The target is a DUF982 domain-containing protein from Gammaproteobacteria.

Target sequence: MHLKLMEMLSFTHVTIKSPRTGRVIVVRNVRDALTMLTQYWSRRRGEKHRIACDACRNALDEKLSAEDARAAFVAASLEAGI

Starting minibinder sequence: SKEEYEAEAKEIVKFLKEVAKSGNISFKWLLEQVRKVLESEDEEERKKIKEKIEEEGKKRGVNDDKIMDALFIIILAENNPELAKALLKAIEEQ

Modelled complex:
């Protein structure tokens, strides 16, 4: 059950605005949020970024809800200015 | 909804056009690479194509954040069949 369907773990959409690129990115699940946080994140990484990574991992491990991980991801986005 | 994905796909194509323009990269070449990723069933082939896009962007002086956003958008479409379908349609309309 670590395949794409289960690993996506959907949440209420988050629209990420990137002022540097002008691109609006829509993130719809925990797996994609974690990928963005770990591989495609702005160079600004603070405490909220770390908390969001942990929250996404915990949600994928069924220790946290997808919506709680989403909230942490939103906080990391605000921290990064995106 | 299908309409929301189609609107999103059109915005993605506009962004890819800005990426290509910023590095003086062929817009058609970039769209073809994205099409190839979305139509490939081979994860290693998809990875190599994304690396080629990244390498070309860096070589051509495209802003690192633009490259990063482009690669992530491709990954989003790989993981979402409705978005992939809409994006392929939007690419064909170019």
């Amino acid at each position: 059950m670590h395949l794409k369907l289960m690993e996506m773990l959907s949440f209420t959409h988050v629209t990420i605005k990137s002022p540097r690129t002008g691109r609006v990115i829509v993130v719809r699940n925990v797996r994609d949020a974690l990928t963005m946080l770990t591989q495609y994140w702005s160079r600004r990484r603070g405490e909220k970024h770390r908390i969001a990574c942990d929250a996404c991992r915990n949600a994928l491990d069924e220790k946290l809800s997808a919506e709680d991980a989403r909230a942490a991801f939103v906080a990391a986005s605000l921290e990064a200015g995106i | 909804s299908k309409e929301e994905y189609e609107a999103e796909a059109k915005e993605i194509v506009k962004f890819l056009k800005e990426v290509a323009k910023s590095g003086n990269i062929s817009f058609k070449w970039l769209l073809e690479q994205v099409r190839k990723v979305l139509e490939s069933e081979d994860e290693e082939e998809r990875k190599k194509i994304k690396e080629k896009i990244e390498e070309e962007g860096k070589k051509r002086g495209v802003n690192d954040d633009k490259i990063m956003d482009a690669l992530f958008i491709i990954i989003l479409a790989e993981n979402n069949p409705e978005l992939a379908k809409a994006l392929l349609k939007a690419i064909e309309e170019q």

All structures and binding outcomes described here were predicted by computation, and none was measured.

## Mutant 1: L83->A

Per the model, L83->A in the binder's helix 5 probably lowered affinity relative to the starting design, the initial baseline. Neither side chain stayed in contact with the target, yet the binder shifted. Its N80 reached target M8, while its D65 lost a salt bridge to target R20. The leucine may have supported the interface indirectly.

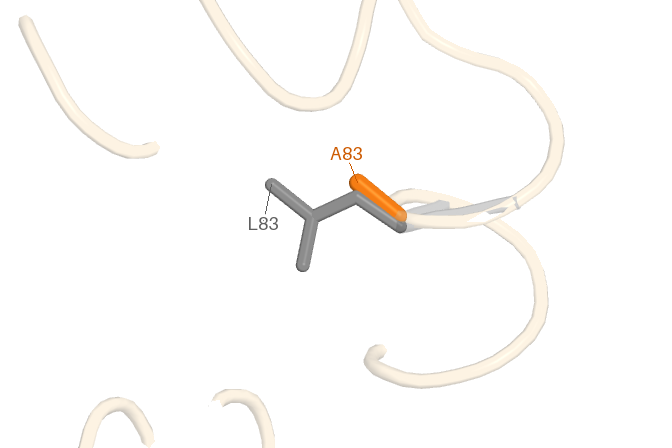
L83->A, with the old binder overlaid on the new pose, the old side chain gray and the new orange; target residues, blue in close-ups, are too distant to appear. The close-ups each come from a single predicted structure, whose polar contacts are dashed; the description keeps to bonds found in a majority of the models.

## Mutant 2: E8->L

The next mutation was E8->L, in helix 1. Predicted binding was greatly diminished by it. The glutamate had rested against target V26 and formed a salt bridge with target R28. Leucine is hydrophobic and cannot pair with arginine, which may be why the mutant could not be reliably placed on the target.

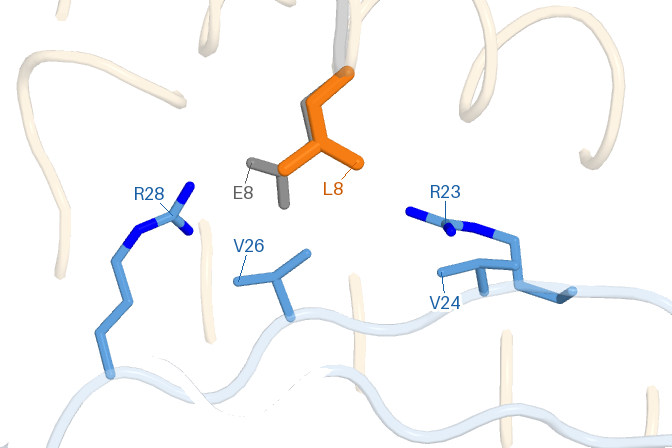
E8->L overlaid on the earlier pose, with target R23, V24, V26 and R28.

## Mutant 3: I73->Q

I73->Q, in helix 4, was likely a wash for binding. Isoleucine had lain against target R23 and I25, whereas glutamine hydrogen-bonded to R23. The polar contact may have roughly compensated for the lost packing, and the baseline kept isoleucine.

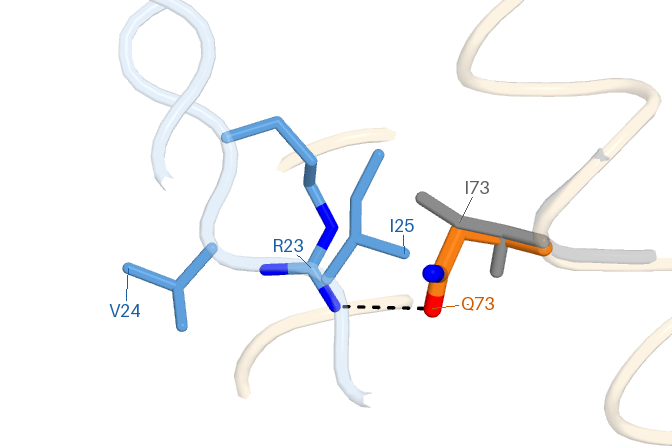
I73->Q with target R23, V24 and I25.

## Mutant 4: E8->D

E8->D made predicted binding much weaker, and no dependable arrangement of the complex emerged. Aspartate keeps the negative charge but is one carbon shorter. Charge alone was evidently not enough, perhaps because glutamate's length let it lie along target V26 and still reach R28.

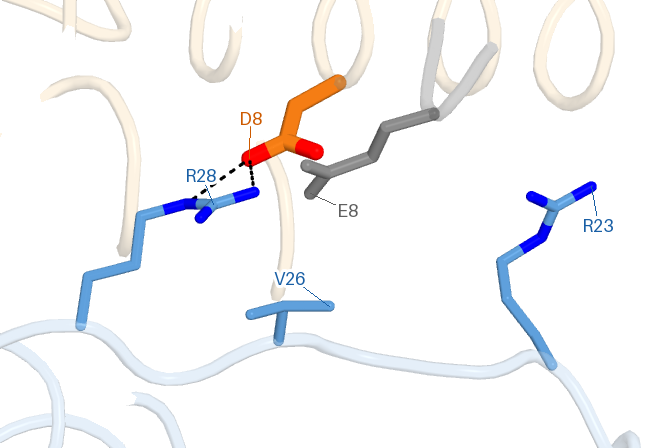
E8->D with target R23, V26 and R28.

## Mutant 5: L83->F

According to the model, L83->F probably reduced affinity. Phenylalanine also made no lasting target contact, and the binder again moved. Its E4 paired with target R28, but its E8 left target V26 and its D65 lost the salt bridge to target R20. With smaller and larger replacements both faring worse, leucine may best fit the binder's own fold.

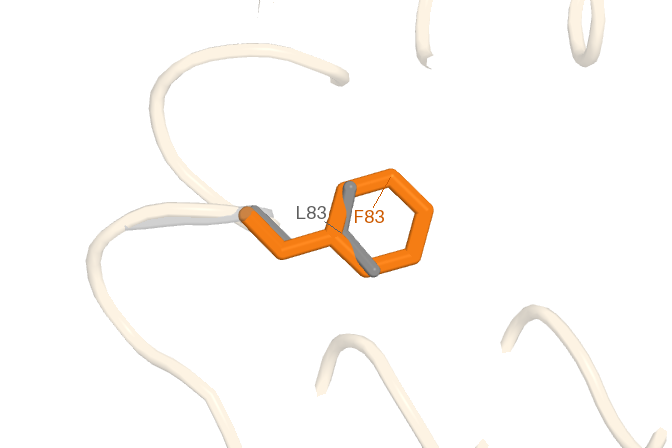
L83->F, with the old binder overlaid on the new pose and no target residue near enough to draw.

## Mutant 6: L76->F

Here L76->F, in helix 4, was examined. Computed binding fell sharply, and the binder's position became uncertain. Leucine had sat against D32, in a target helix. A rigid aromatic ring may have been too bulky for that space.

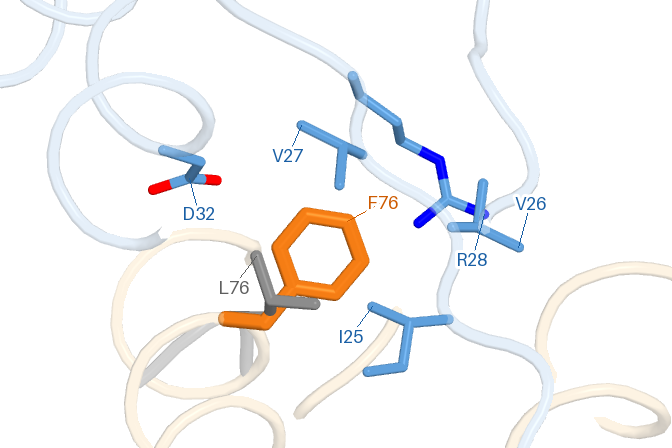
L76->F overlaid on the earlier pose, with target I25, V26, V27, R28 and D32.

## Mutant 7: E8->Q

E8->Q was likely a major setback for binding, leaving no trustworthy model of the complex. Glutamine has glutamate's length but lacks the charge for a salt bridge with target R28. Together, the leucine, aspartate and glutamine mutants suggested that this position needed both reach and negative charge.

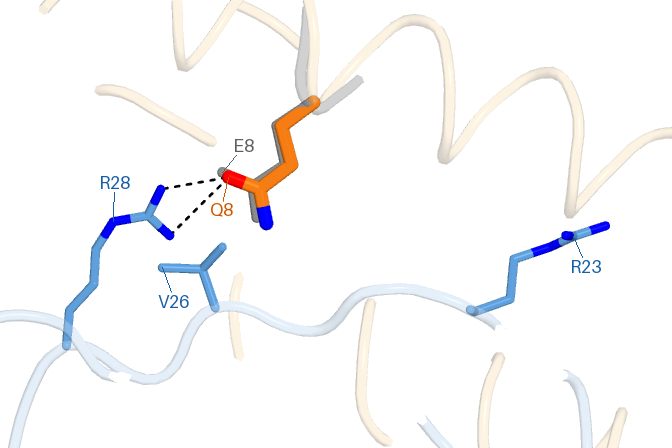
E8->Q with target R23, V26 and R28.

## Mutant 8: K14->E

K14->E, in helix 1, made predicted binding much stronger, and this mutant became the baseline. Neither residue touched the target consistently, and binder D65 and M68 actually lost packing against target R20 and W41, respectively. The contacts therefore did not explain the gain. Long-range electrostatics might, since a more negative binder should suit a site bearing the target's R20, R23 and R28.

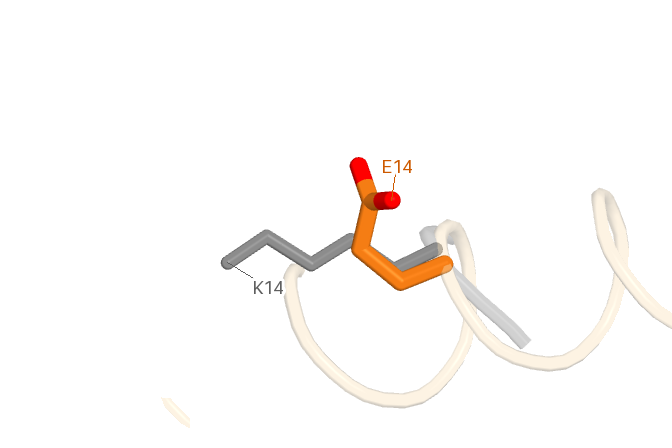
K14->E, with no target residue near enough to draw.

## Mutant 9: E51->K

Per the model, E51->K in helix 3 probably lowered affinity greatly relative to the new baseline. Neither side chain engaged the target, but binder D69 lost its packing against target R23 and I25, and binder I73 also left I25. This charge reversal ran opposite to K14->E, as did its outcome, which fits the electrostatic reading, although a disturbed binder fold is also possible.

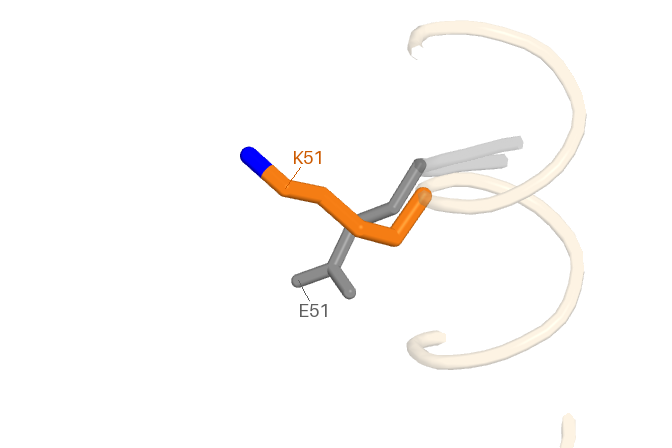
E51->K, with no target residue within drawing range.

## Mutant 10: D69->E

The mutation tested next was D69->E, in helix 4. Modelled binding was severely diminished by it. The baseline's aspartate hydrogen-bonded to target T21 and lay against R23 and I25. Glutamate hydrogen-bonded to both S18 and T21, and binder E11 and E18 gained salt bridges to target R23. However, binder F72 lost target D32 and binder I73 lost target I25, so the longer side chain may have unseated its hydrophobic neighbors.

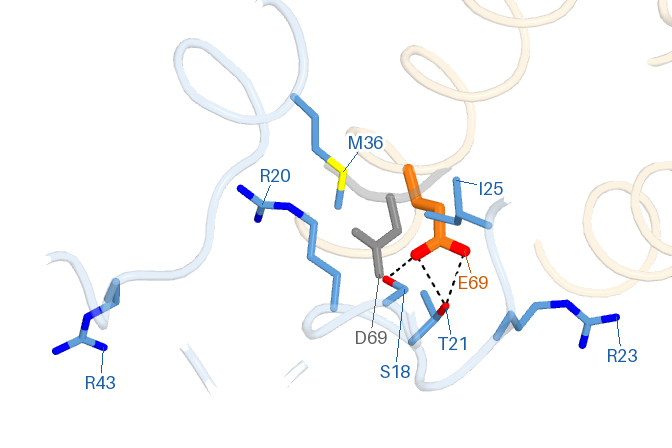
D69->E with nearby target residues including S18, T21, R23 and I25.

## Mutant 11: M68->F

M68->F, in helix 4, was likely a large setback for binding. Methionine had leaned on target Y40, and phenylalanine touched both Y40 and W41. Meanwhile binder D69 lost its packing with target R23 and I25, and binder F72 lost target D32. The stiff ring may have gained its extra contact at the expense of the rest of the helix.

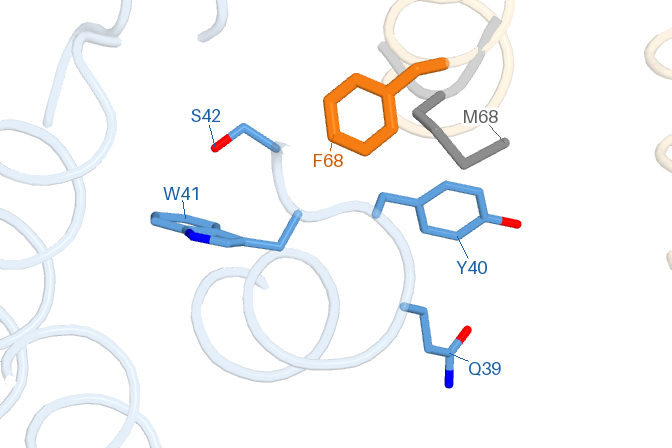
M68->F with target Q39, Y40, W41 and S42.

## Mutant 12: I73->T

I73->T made predicted binding weaker. Threonine traded isoleucine's packing against target I25 for a hydrogen bond to target R23, and binder D69 lost its packing with both. Glutamine had made a similar trade without a clear penalty on the earlier baseline, so threonine may simply have been too small to fill the space.

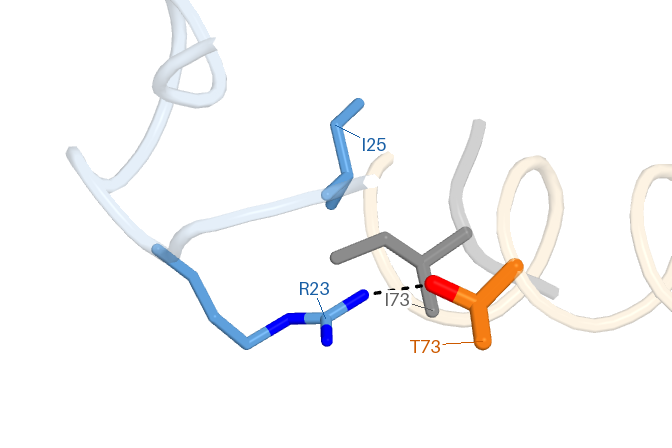
I73->T with target R23 and I25.

## Mutant 13: I73->K

In the model, I73->K probably cut affinity sharply. Lysine gave up the contact with target I25 and hydrogen-bonded to the backbone of target V24. Binder E11 and E18 again paired with target R23, without rescuing the mutant. A positive charge so near that arginine may explain why lysine fared worse than the neutral polar replacements.

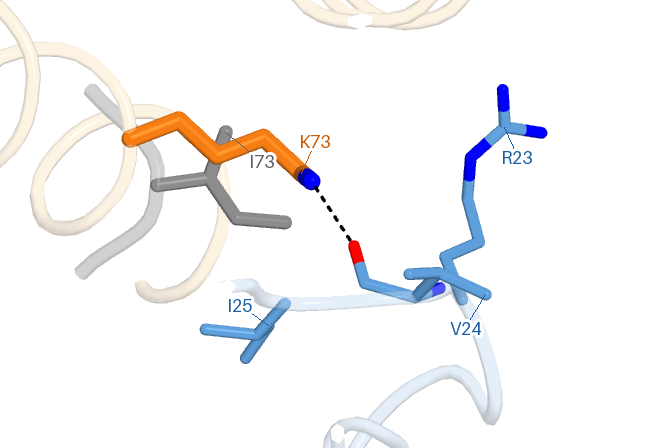
I73->K with target R23, V24 and I25.

## Mutant 14: F72->Y

Here F72->Y, in helix 4, was examined. Predicted binding dropped steeply, with no convincing placement of the binder. Phenylalanine had nestled among target I25, V27, D32, T35, M36 and Y40, a largely hydrophobic pocket between strand, helix and loop. Tyrosine adds only a hydroxyl, which presumably lacked room or a hydrogen-bonding partner there.

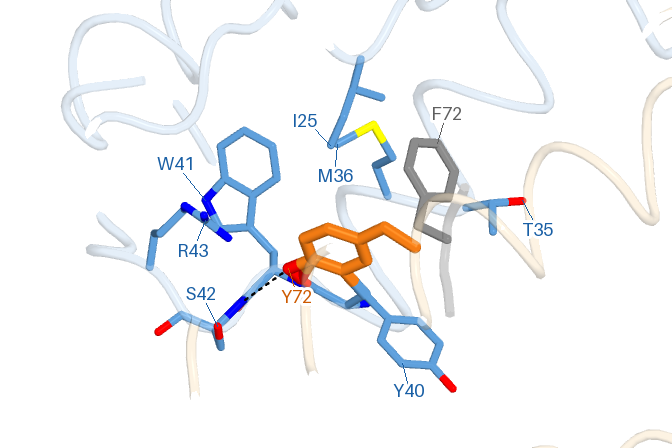
F72->Y with nearby target residues including I25, T35, M36 and Y40.

## Mutant 15: M68->R

M68->R was likely a serious step backward for binding. Arginine kept methionine's contact with target Y40, hydrogen-bonded to its backbone and reached target S42. As with phenylalanine here, though, binder D69 lost target R23 and binder F72 lost target D32. Both bulkier replacements may have disturbed the seating of helix 4, with arginine also adding unwelcome positive charge.

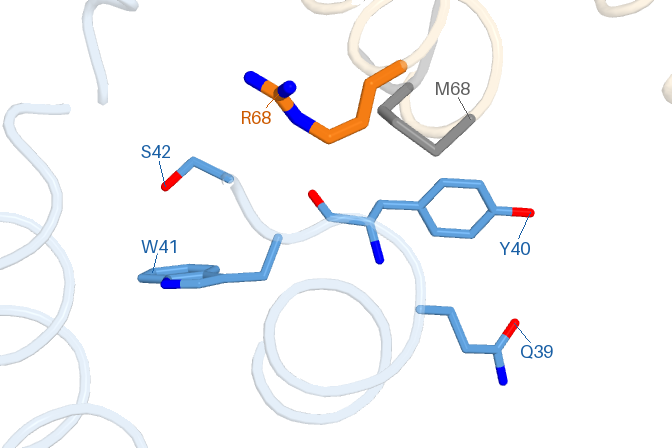
M68->R with target Q39, Y40, W41 and S42.

## Mutant 16: L76->R

L76->R made computed binding far weaker. Arginine touched target D32 as leucine had, adding a salt bridge to it and a hydrogen bond to the backbone of target V26, but it also came close to the like-charged target R28. The binder shifted, its E8 leaving target V26 and its M68 leaving target Y40. Given the phenylalanine result, crowding seemed a likely cause, here compounded by repulsion.

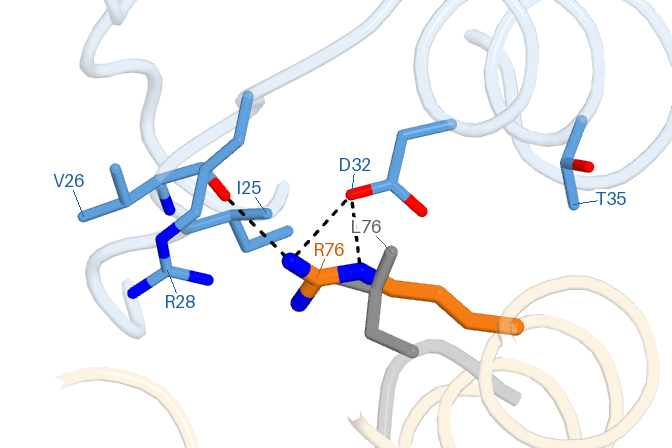
L76->R with target I25, V26, R28, D32 and T35.

## Mutant 17: I73->F

Per the model, I73->F probably boosted affinity, and it was carried forward. The baseline's isoleucine touched only target I25, while phenylalanine covered both I25 and R23. A neutral ring can lie against an aliphatic side chain and an arginine alike, which may explain its advantage. Binder E11 and E18 also formed salt bridges with target R23, but these had appeared in poorer mutants too, so they were not sufficient alone.

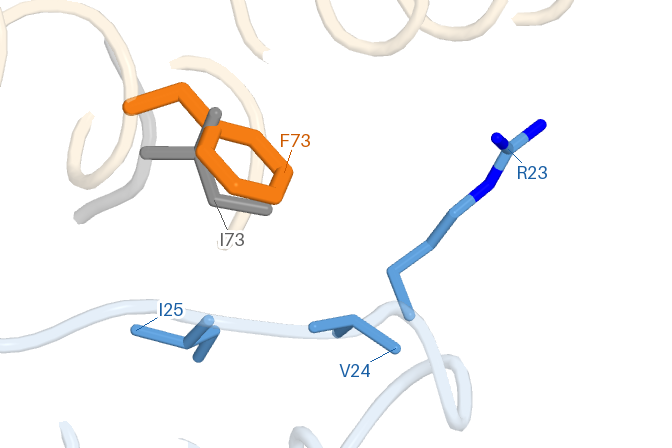
I73->F with target R23, V24 and I25.

## What the predictions favor

The best design combined K14->E and I73->F and was predicted to bind far better than the starting one.

Final sequence: SKEEYEAEAKEIVEFLKEVAKSGNISFKWLLEQVRKVLESEDEEERKKIKEKIEEEGKKRGVNDDKIMDALFFIILAENNPELAKALLKAIEEQ

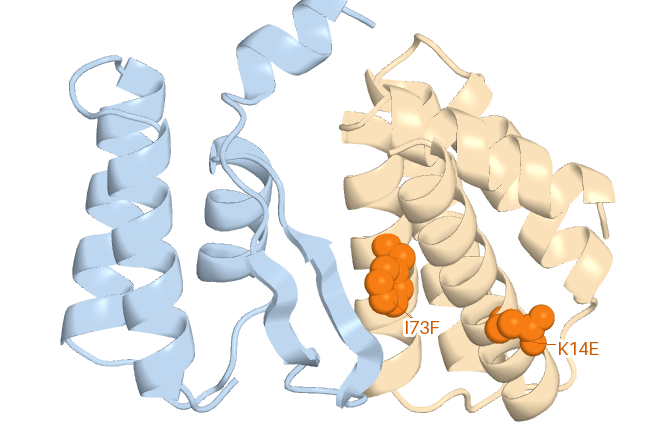
The final complex, with the target pale blue, the binder pale orange, and the K14->E and I73->F side chains as orange spheres.

The predictions favored an interface centered on the binder's helix 4. They preferred phenylalanine at 72 in the pocket formed by target I25, T35, M36 and Y40, and another at 73 across target R23 and I25. Around these, they favored flexible methionine at 68 against target Y40, leucine at 76 against target D32, and a short aspartate at 69, which in the final model hydrogen-bonded to target S18 and T21 and paired with R20.

On helix 1, they favored glutamate at 8, with the length and charge to span target V26 and R28, while binder E11 and E18 met target R23. Away from direct contact, they preferred glutamate over lysine at 14 and 51, and leucine at 83.

The changes to avoid were added positive charge, a hydroxyl on the ring at 72, a small polar residue at 73, and larger side chains at 68, 69 or 76. New hydrogen bonds and salt bridges did not improve predicted binding when they came at the cost of existing hydrophobic packing.